Side-chain preferences of a nanobody against a peptidase C51 domain

A lone tyrosine, the only aromatic residue in a site rich in valines and acidic side chains, marked the surface addressed on the target, a peptidase C51 domain-containing protein from Rhodobacterales. The binder was a nanobody. All structures were predicted, and every shift in binding was a computational estimate rather than a measurement.

Target sequence: MWCVPYARNLSGIEIRGNAKDWWGKARKNFERGNEPVVGAVMSFRATRGMPLGHVAVVSDVITDREVIVNHANWHRNKVSLKMGVKDVSKNNDWTLVRVESYPGRYGSFYPVNGFIYPKVGG

Starting nanobody: EVQLVESGGRLVRTGGSLRLSCAASGSYFDIPAMGWFRQAPGKEREVVALINARGGRMWHADFVKGRFTISRDNAKNTVYLQMNSLKPEDTAVYYCAAISSVTLQSYWGQGTQVTVSS

Backbone model:
């Protein structure tokens, strides 16, 4: 399962298309911001190593700089539950993170656009 | 099962203040992230403010920043929305919502009506 269908099904945020495009598409119909909240979608910016971007759903907020996400296809064809993400941005604005790609091991730096908040529950 | 009961909605004048409360009860375990949503006549439901289970970190929509403040009292399993400088466009049914950190399922209250007169 790819990250976009997984995030949409899990969050109820009804956006379609590539993960890199979710941030822009959300502007019209969804609220966006820089605060991690459970149920919000973390939107990763496209990069050379991740050209389609990525999306993940915040499932817990541990500290001011640590959250847990649930997402698909961070590792090819796998759903990852309870994966750690650390904010390493200068201003605690969640624009740059490291992801716990393996238990206890945080990888490279990943740029993040911010968070897309749920509009309709239920 | 989580049950949410909103209270505090009423008629107020433009420029007035109002505090909404939402008490959570039922089969429990973790207190989830909670929030306030609103739905005006003829409009889609929209998020107003969100607060995480551990408190401290919260988010407010731009259209209410500086006027509304979300807070919670975990000992009472209650979330609040302090609404100041009310405007007629704030007229809506306000819903309390909770989002499980385990299942990410949403739970909703019945709503409380806020009416802001000119």
């Amino acid at each position: 399962m790819w990250c976009v269908p997984y995030a949409r099904n899990l969050s109820g945020i009804e956006i379609r298309g590539n993960a890199k495009d979710w941030w822009g598409k959300a502007r019209k119909n969804f609220e966006r911001g820089n605060e991690p909240v459970v149920g919000a979608v973390m939107s990763f910016r496209a990069t050379r190593g991740m050209p389609l971007g990525h999306v993940a759903v915040v499932s817990d907020v541990i500290t001011d700089r640590e959250v847990i996400v649930n997402h698909a296809n961070w590792h090819r064809n796998k759903v990852s539950l309870k994966m750690g993400v650390k904010d390493v941005s200068k201003n605690n604005d969640w624009t740059l993170v490291r992801v716990e790609s393996y238990p206890g091991r945080y990888g490279s730096f990943y740029p993040v656009n911010g968070f897309i908040y749920p509009k309709v529950g239920g | 099962e989580v049950q949410l009961v909103e209270s505090g909605g009423r008629l107020v004048r433009t420029g007035g203040s109002l505090r909404l409360s939402c008490a959570a009860s039922g089969s429990y375990f973790d207190i989830p992230a909670m929030g306030w949503f609103r739905q005006a006549p003829g409009k889609e439901r929209e998020v107003v403010a969100l607060i995480n289970a551990r408190g401290g970190r919260m988010w407010h929509a731009d259209f209410v920043k500086g006027r509304f403040t979300i807070s919670r009292d975990n000992a009472k399993n209650t979330v609040y929305l302090q609404m100041n400088s009310l405007k007629p466009e704030d007229t809506a049914v306000y819903y309390c919502a909770a989002i499980s950190s385990v299942t990410l399922q949403s739970y909703w209250g019945q709503g409380t009506q806020v009416t802001v007169s000119s």

Residues are numbered sequentially along each chain, not by an antibody scheme. In the starting model, the nanobody's CDR2 lay across the target's Tyr117, Val37 and Val61 and reached Glu35 and Asp60, while framework residues met Glu31 and Lys119. Each step altered the running best and was compared with it.

The first step combined R54N and S101L, and the modelled interaction got weaker. The binder's Arg54 had formed a salt bridge with the target's Asp60 and a hydrogen bond to the backbone of Val61, whereas Ser101 had only grazed Val38 and Ser59. Losing the charge pair was a plausible cause, but the variant could not be placed reliably and the changes were not separated.

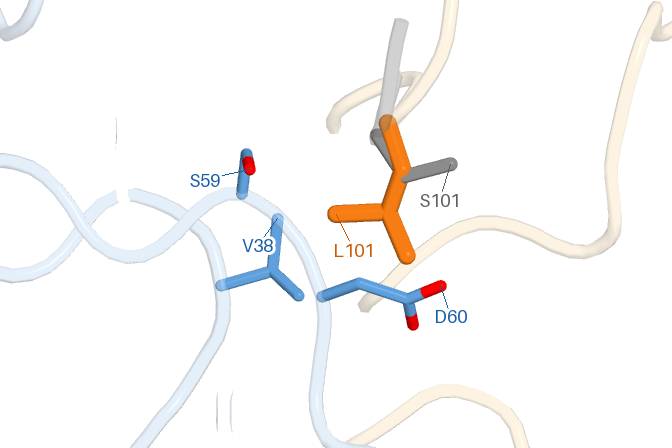
S101L near the target's Val38, Ser59 and Asp60, laid onto the earlier pose, with the old side chain gray, the new one orange and target residues blue. Each close-up shows one of several predicted models, with close polar atoms joined by dashes; the description keeps to bonds found in a majority of the models.

L50K with L104V scored below the starting design. Both leucines had made nonpolar contacts, Leu50 with the target's Val37 and Tyr117, and Leu104 in CDR3 with its Leu10. No dependable pose emerged, though lysine would bring a charge into a greasy patch and valine would shorten the reach of CDR3.

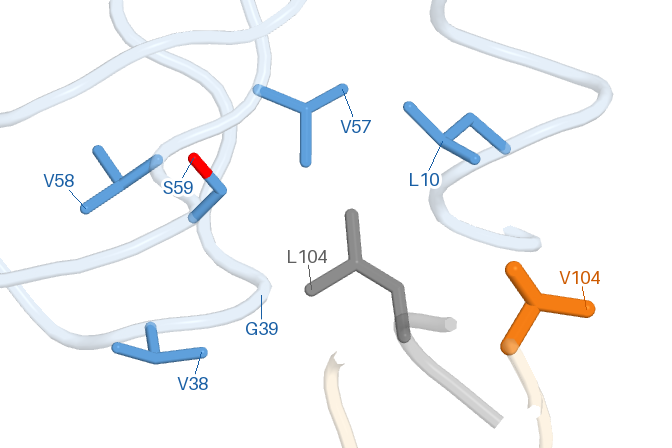
L104V overlaid on the earlier pose, with the target's Leu10, Val38, Val57 and Ser59.

Pairing R54D with S106H weakened the modelled interaction. Aspartate put a negative charge where arginine had paired with the target's Asp60, which would be expected to turn attraction into repulsion. The binder's Ser106 had only skimmed the target's Gly121 and Gly122, and with the new arrangement uncertain, the histidine's part was unknown.

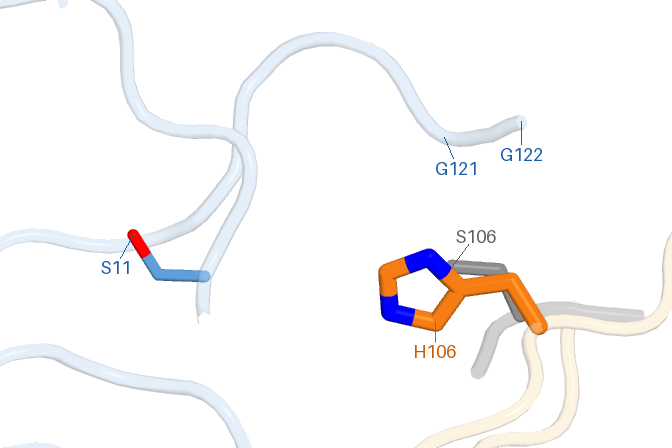
S106H overlaid on the earlier pose, beside the target's Ser11, Gly121 and Gly122.

The single change G55T scored below the starting design, which remained the running best. Gly55 in CDR2 had made no lasting contact with the target, and the variant had no trustworthy pose. A branched side chain can restrict a loop that glycine leaves free, but the contacts offered no explanation.

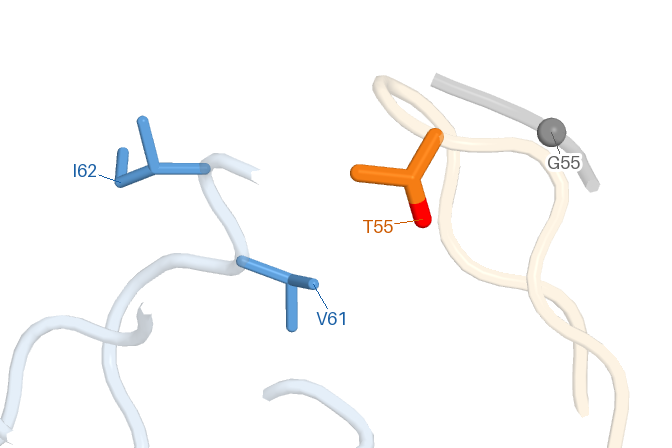
G55T overlaid on the earlier pose, near the target's Val61 and Ile62.

With W59Y the modelled interaction got stronger, and the change was carried forward. The binder's Trp59 had rested against the target's Glu31, Glu35 and Tyr117. Tyrosine kept a ring against Glu31 and Tyr117 and added a hydrogen bond to Glu31. Elsewhere, the binder's Arg57 gained a hydrogen bond to the backbone of the target's Asn92, and Ile99 reached the target's Val38. A smaller ring with a polar tip seemed to suit this partly aromatic, partly acidic patch.

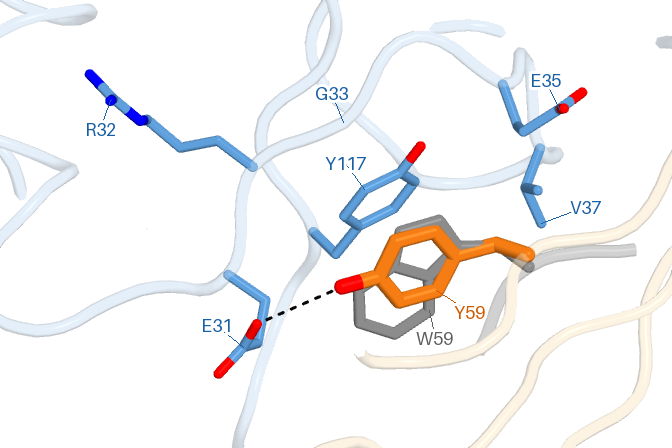
W59Y among the target's Glu31, Glu35, Val37 and Tyr117.

N52F and R57K together scored far below the new running best. The binder's Asn52 had hydrogen-bonded to the target backbone at Pro36 and Val38 while lying against Val37 and Val61. Arg57 had paired with the target's Glu35 and bonded to its Asn92. Phenylalanine is bulkier than asparagine and cannot make its side-chain hydrogen bonds, and lysine lacks the broad bonding group of arginine. Either could have mattered, and the variant's placement was unresolved.

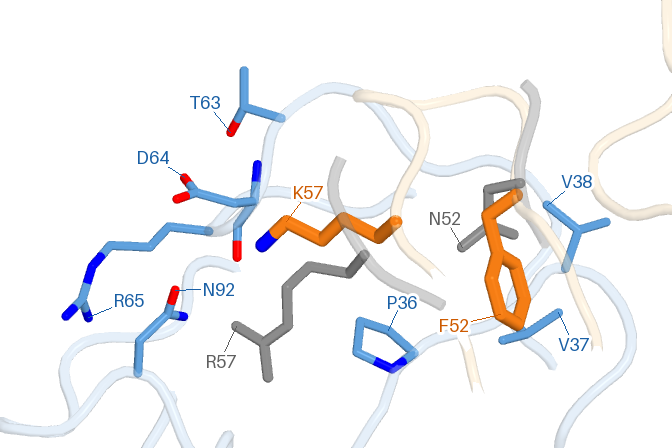
N52F and R57K overlaid on the earlier pose, with the target's Pro36, Val37, Val38, Asp64 and Asn92.

R54F alone made the modelled interaction much weaker. A phenyl ring could replace neither the salt bridge to the target's Asp60 nor the hydrogen bond to its Val61 backbone. Although no reliable pose was obtained, this step isolated position 54 and suggested that the charged, polar end of arginine mattered more than its bulk.

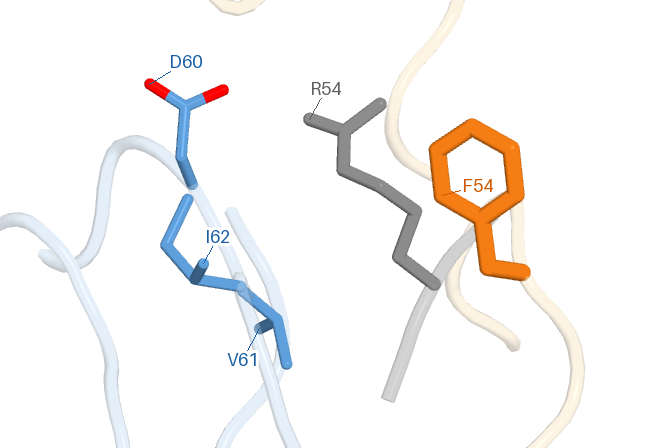
R54F beside the target's Asp60, Val61 and Ile62.

G55H scored below the running best. Where glycine had only brushed the target, histidine lay against Val61, Thr63 and Asp64 and hydrogen-bonded to Asp64, and the binder's Phe37 gained contact with the target's Val120. However, the binder's Ala33 lost its packing against Val38, and Arg57 lost both its packing against Glu35 and its bond to the Asn92 backbone. The local gains apparently came at the expense of the surrounding fit.

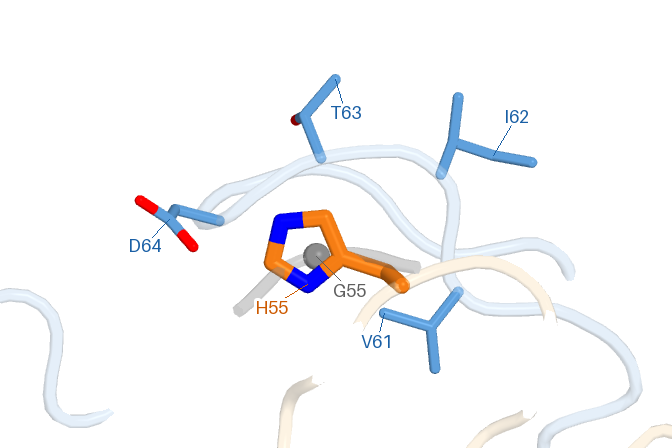
G55H with the target's Val61, Ile62, Thr63 and Asp64.

P32G with M58A strengthened the modelled interaction, and both changes were kept. Pro32 in CDR1 had leaned on the target's Val38, which glycine hardly reached, and position 58 stayed at the fringe of the target's Glu35. The binder's Leu104 gained contact with Val57, but Leu50 left Tyr117, Arg54 lost its bond to the Val61 backbone, and Arg57 no longer packed against Glu35. These contacts did not account for the gain, and neither change could be credited alone.

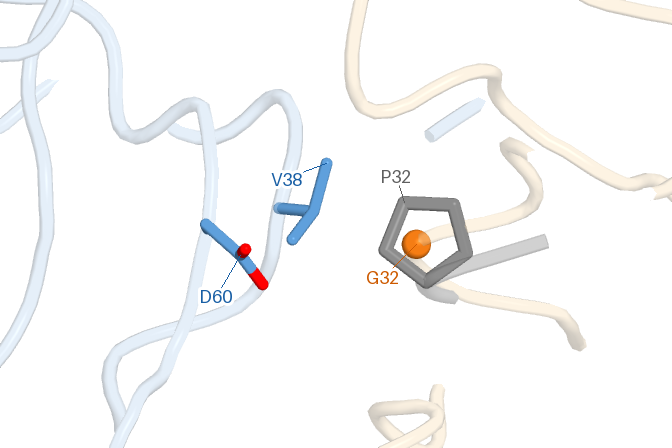
P32G near the target's Val38 and Asp60.

The combination of N52P and Y59N scored far below the running best. Proline has no side-chain amide with which to hold the target backbone at Pro36 and Val38, and asparagine at position 59 removed the ring that had covered the target's Glu31 and Tyr117. The complex could not be modelled with confidence, so the cost of each loss remained open.

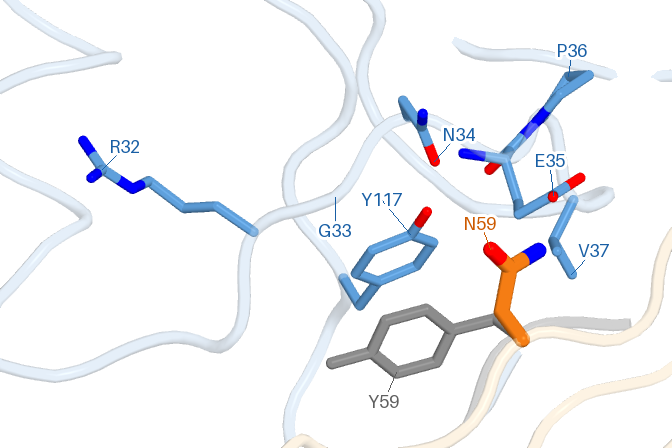
Y59N overlaid on the earlier pose, with the target's Glu35, Val37 and Tyr117.

G55T, applied to the current running best, made the modelled interaction stronger and was retained. Threonine settled against the target's Val61, where glycine had made no steady contact. The binder's Arg57 now lay along the target's Glu35 and Asp64, giving up a hydrogen bond to Asn92, and Tyr59 gained contact with Glu35. The same change had scored lower before W59Y, P32G and M58A were present, so its value apparently depended on how the neighbouring residues positioned the loop.

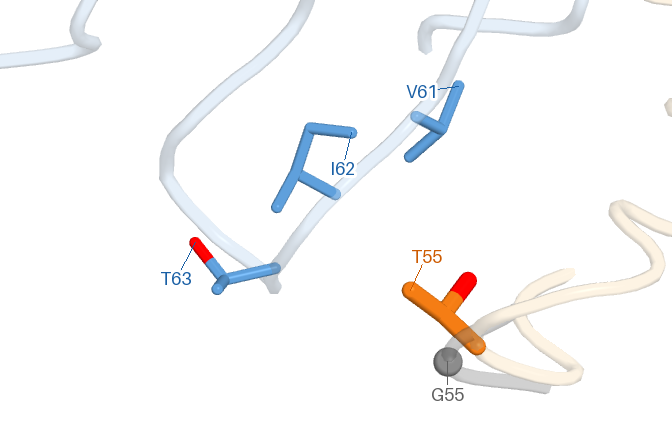
G55T beside the target's Val61, Ile62 and Thr63.

R57N left the modelled interaction about the same and was not adopted. Arg57 had formed salt bridges with the target's Glu35 and Asp64, whereas asparagine offered a hydrogen bond to Asp64. Charge pairs can contribute little once the cost of shedding water is paid, which may be why a neutral polar residue served about as well.

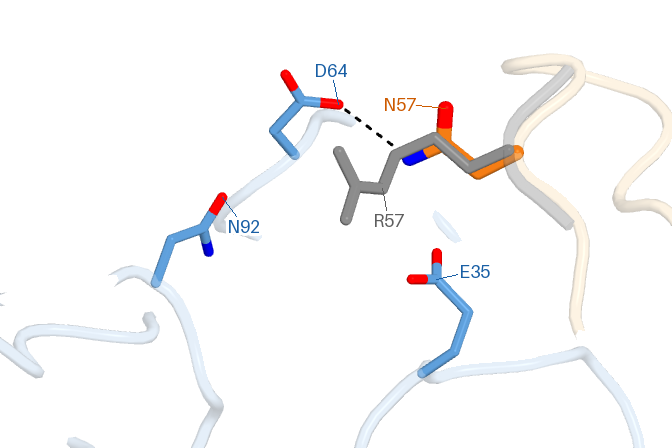
R57N with the target's Glu35, Asp64 and Asn92.

In this background, R54F scored far below the running best. Arginine had paired with the target's Asp60 and rested on Ile62, while phenylalanine made only glancing contact with Val61. The ring thus found no nonpolar seat to offset the lost salt bridge, consistent with the lower scores of every variant that had replaced Arg54.

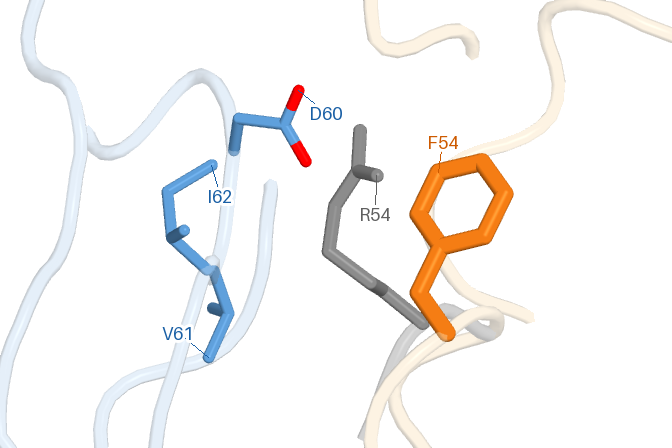
R54F and the target's Asp60, Val61 and Ile62.

When Y59L was joined with S106T, the modelled interaction got weaker. Leucine kept the tyrosine's contact with the target's Tyr117 but not with Glu35, and Thr106 had no stable partner where serine had grazed Gly122. The framework contacts also shifted: the binder's Glu44 packed against the target's Lys119 as Phe37 left it, and the backbones of Arg45 and Asp62 bonded to the target's Val120 and Glu31, respectively. Loss of the broad ring was a reasonable explanation, though it was not tested alone.

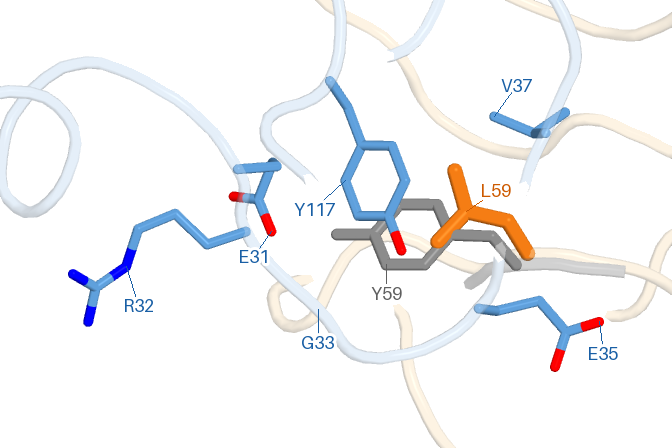
Y59L among the target's Glu31, Glu35, Val37 and Tyr117.

A33I greatly weakened the modelled interaction. Ala33 in CDR1 had sat just within reach of the target's Val37 and Val38. No credible pose was found for the variant, but the size of the drop suggested that there was too little room for a larger, branched side chain, however well its nonpolar character matched the valines.

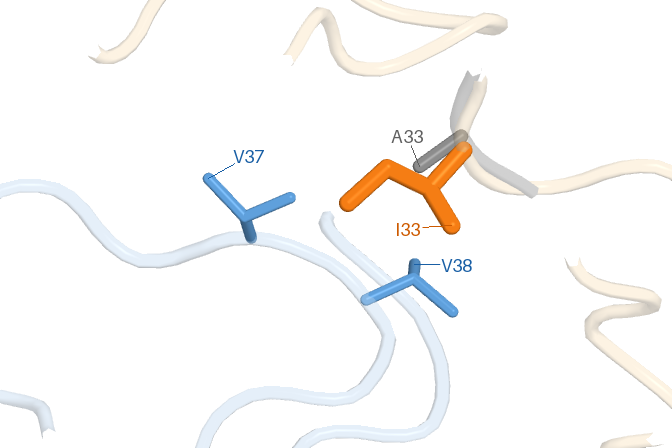
A33I overlaid on the earlier pose, next to the target's Val37 and Val38.

Y59W with Q105T scored about level with the running best, which was unchanged. Tryptophan covered the target's Glu31 as well as Glu35 and Tyr117, and the binder's Leu50 regained Tyr117. Neither residue at position 105 engaged the target steadily. Tyr59 no longer made its hydrogen bond to Glu31 in the running best, which may explain why its earlier advantage was not seen, although an effect of Q105T could not be excluded.

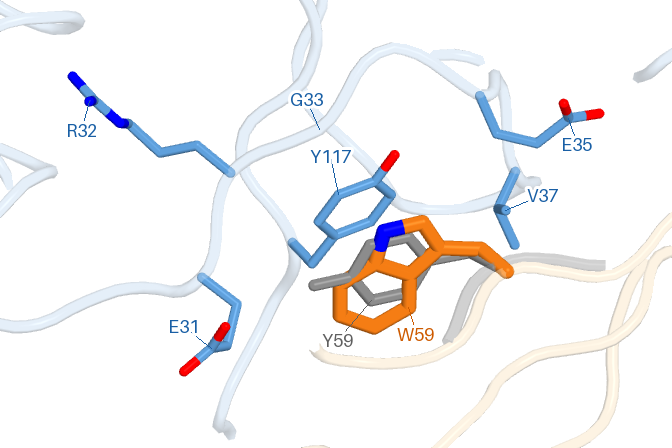
Y59W among the target's Glu31, Glu35, Val37 and Tyr117.

The best design overall carried P32G, G55T, M58A and W59Y. It scored far above the start, and its interface was predicted with moderate confidence.

Final nanobody: EVQLVESGGRLVRTGGSLRLSCAASGSYFDIGAMGWFRQAPGKEREVVALINARTGRAYHADFVKGRFTISRDNAKNTVYLQMNSLKPEDTAVYYCAAISSVTLQSYWGQGTQVTVSS

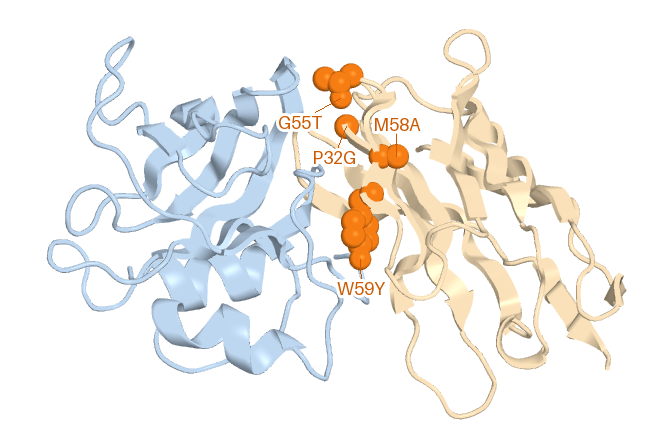
The whole final complex, with the target pale blue, the binder pale orange and the side chains that differ from the start shown as orange spheres.

The predictions favored an interface centred on CDR2. The clearest preference was for arginine at binder position 54, opposite the target's Asp60. They also favored an aromatic ring at 59 against the target's Tyr117, asparagine at 52 bonding to the backbone of Pro36 and Val38, and leucines at 50 and 104 against Val37 and Leu10, although these features were removed only in paired changes. Position 57 accepted arginine or asparagine near the target's Asp64. Threonine at 55 helped against Val61, but only in the design that already had Gly32, Ala58 and Tyr59. The framework's Phe37 and Glu44 met the target's Lys119 and were never varied.

The predictions argued against replacing Arg54, putting isoleucine in place of the small Ala33, or placing histidine at 55. With less certainty, they disfavored phenylalanine or proline at 52, lysine at 50 and a nonaromatic residue at 59.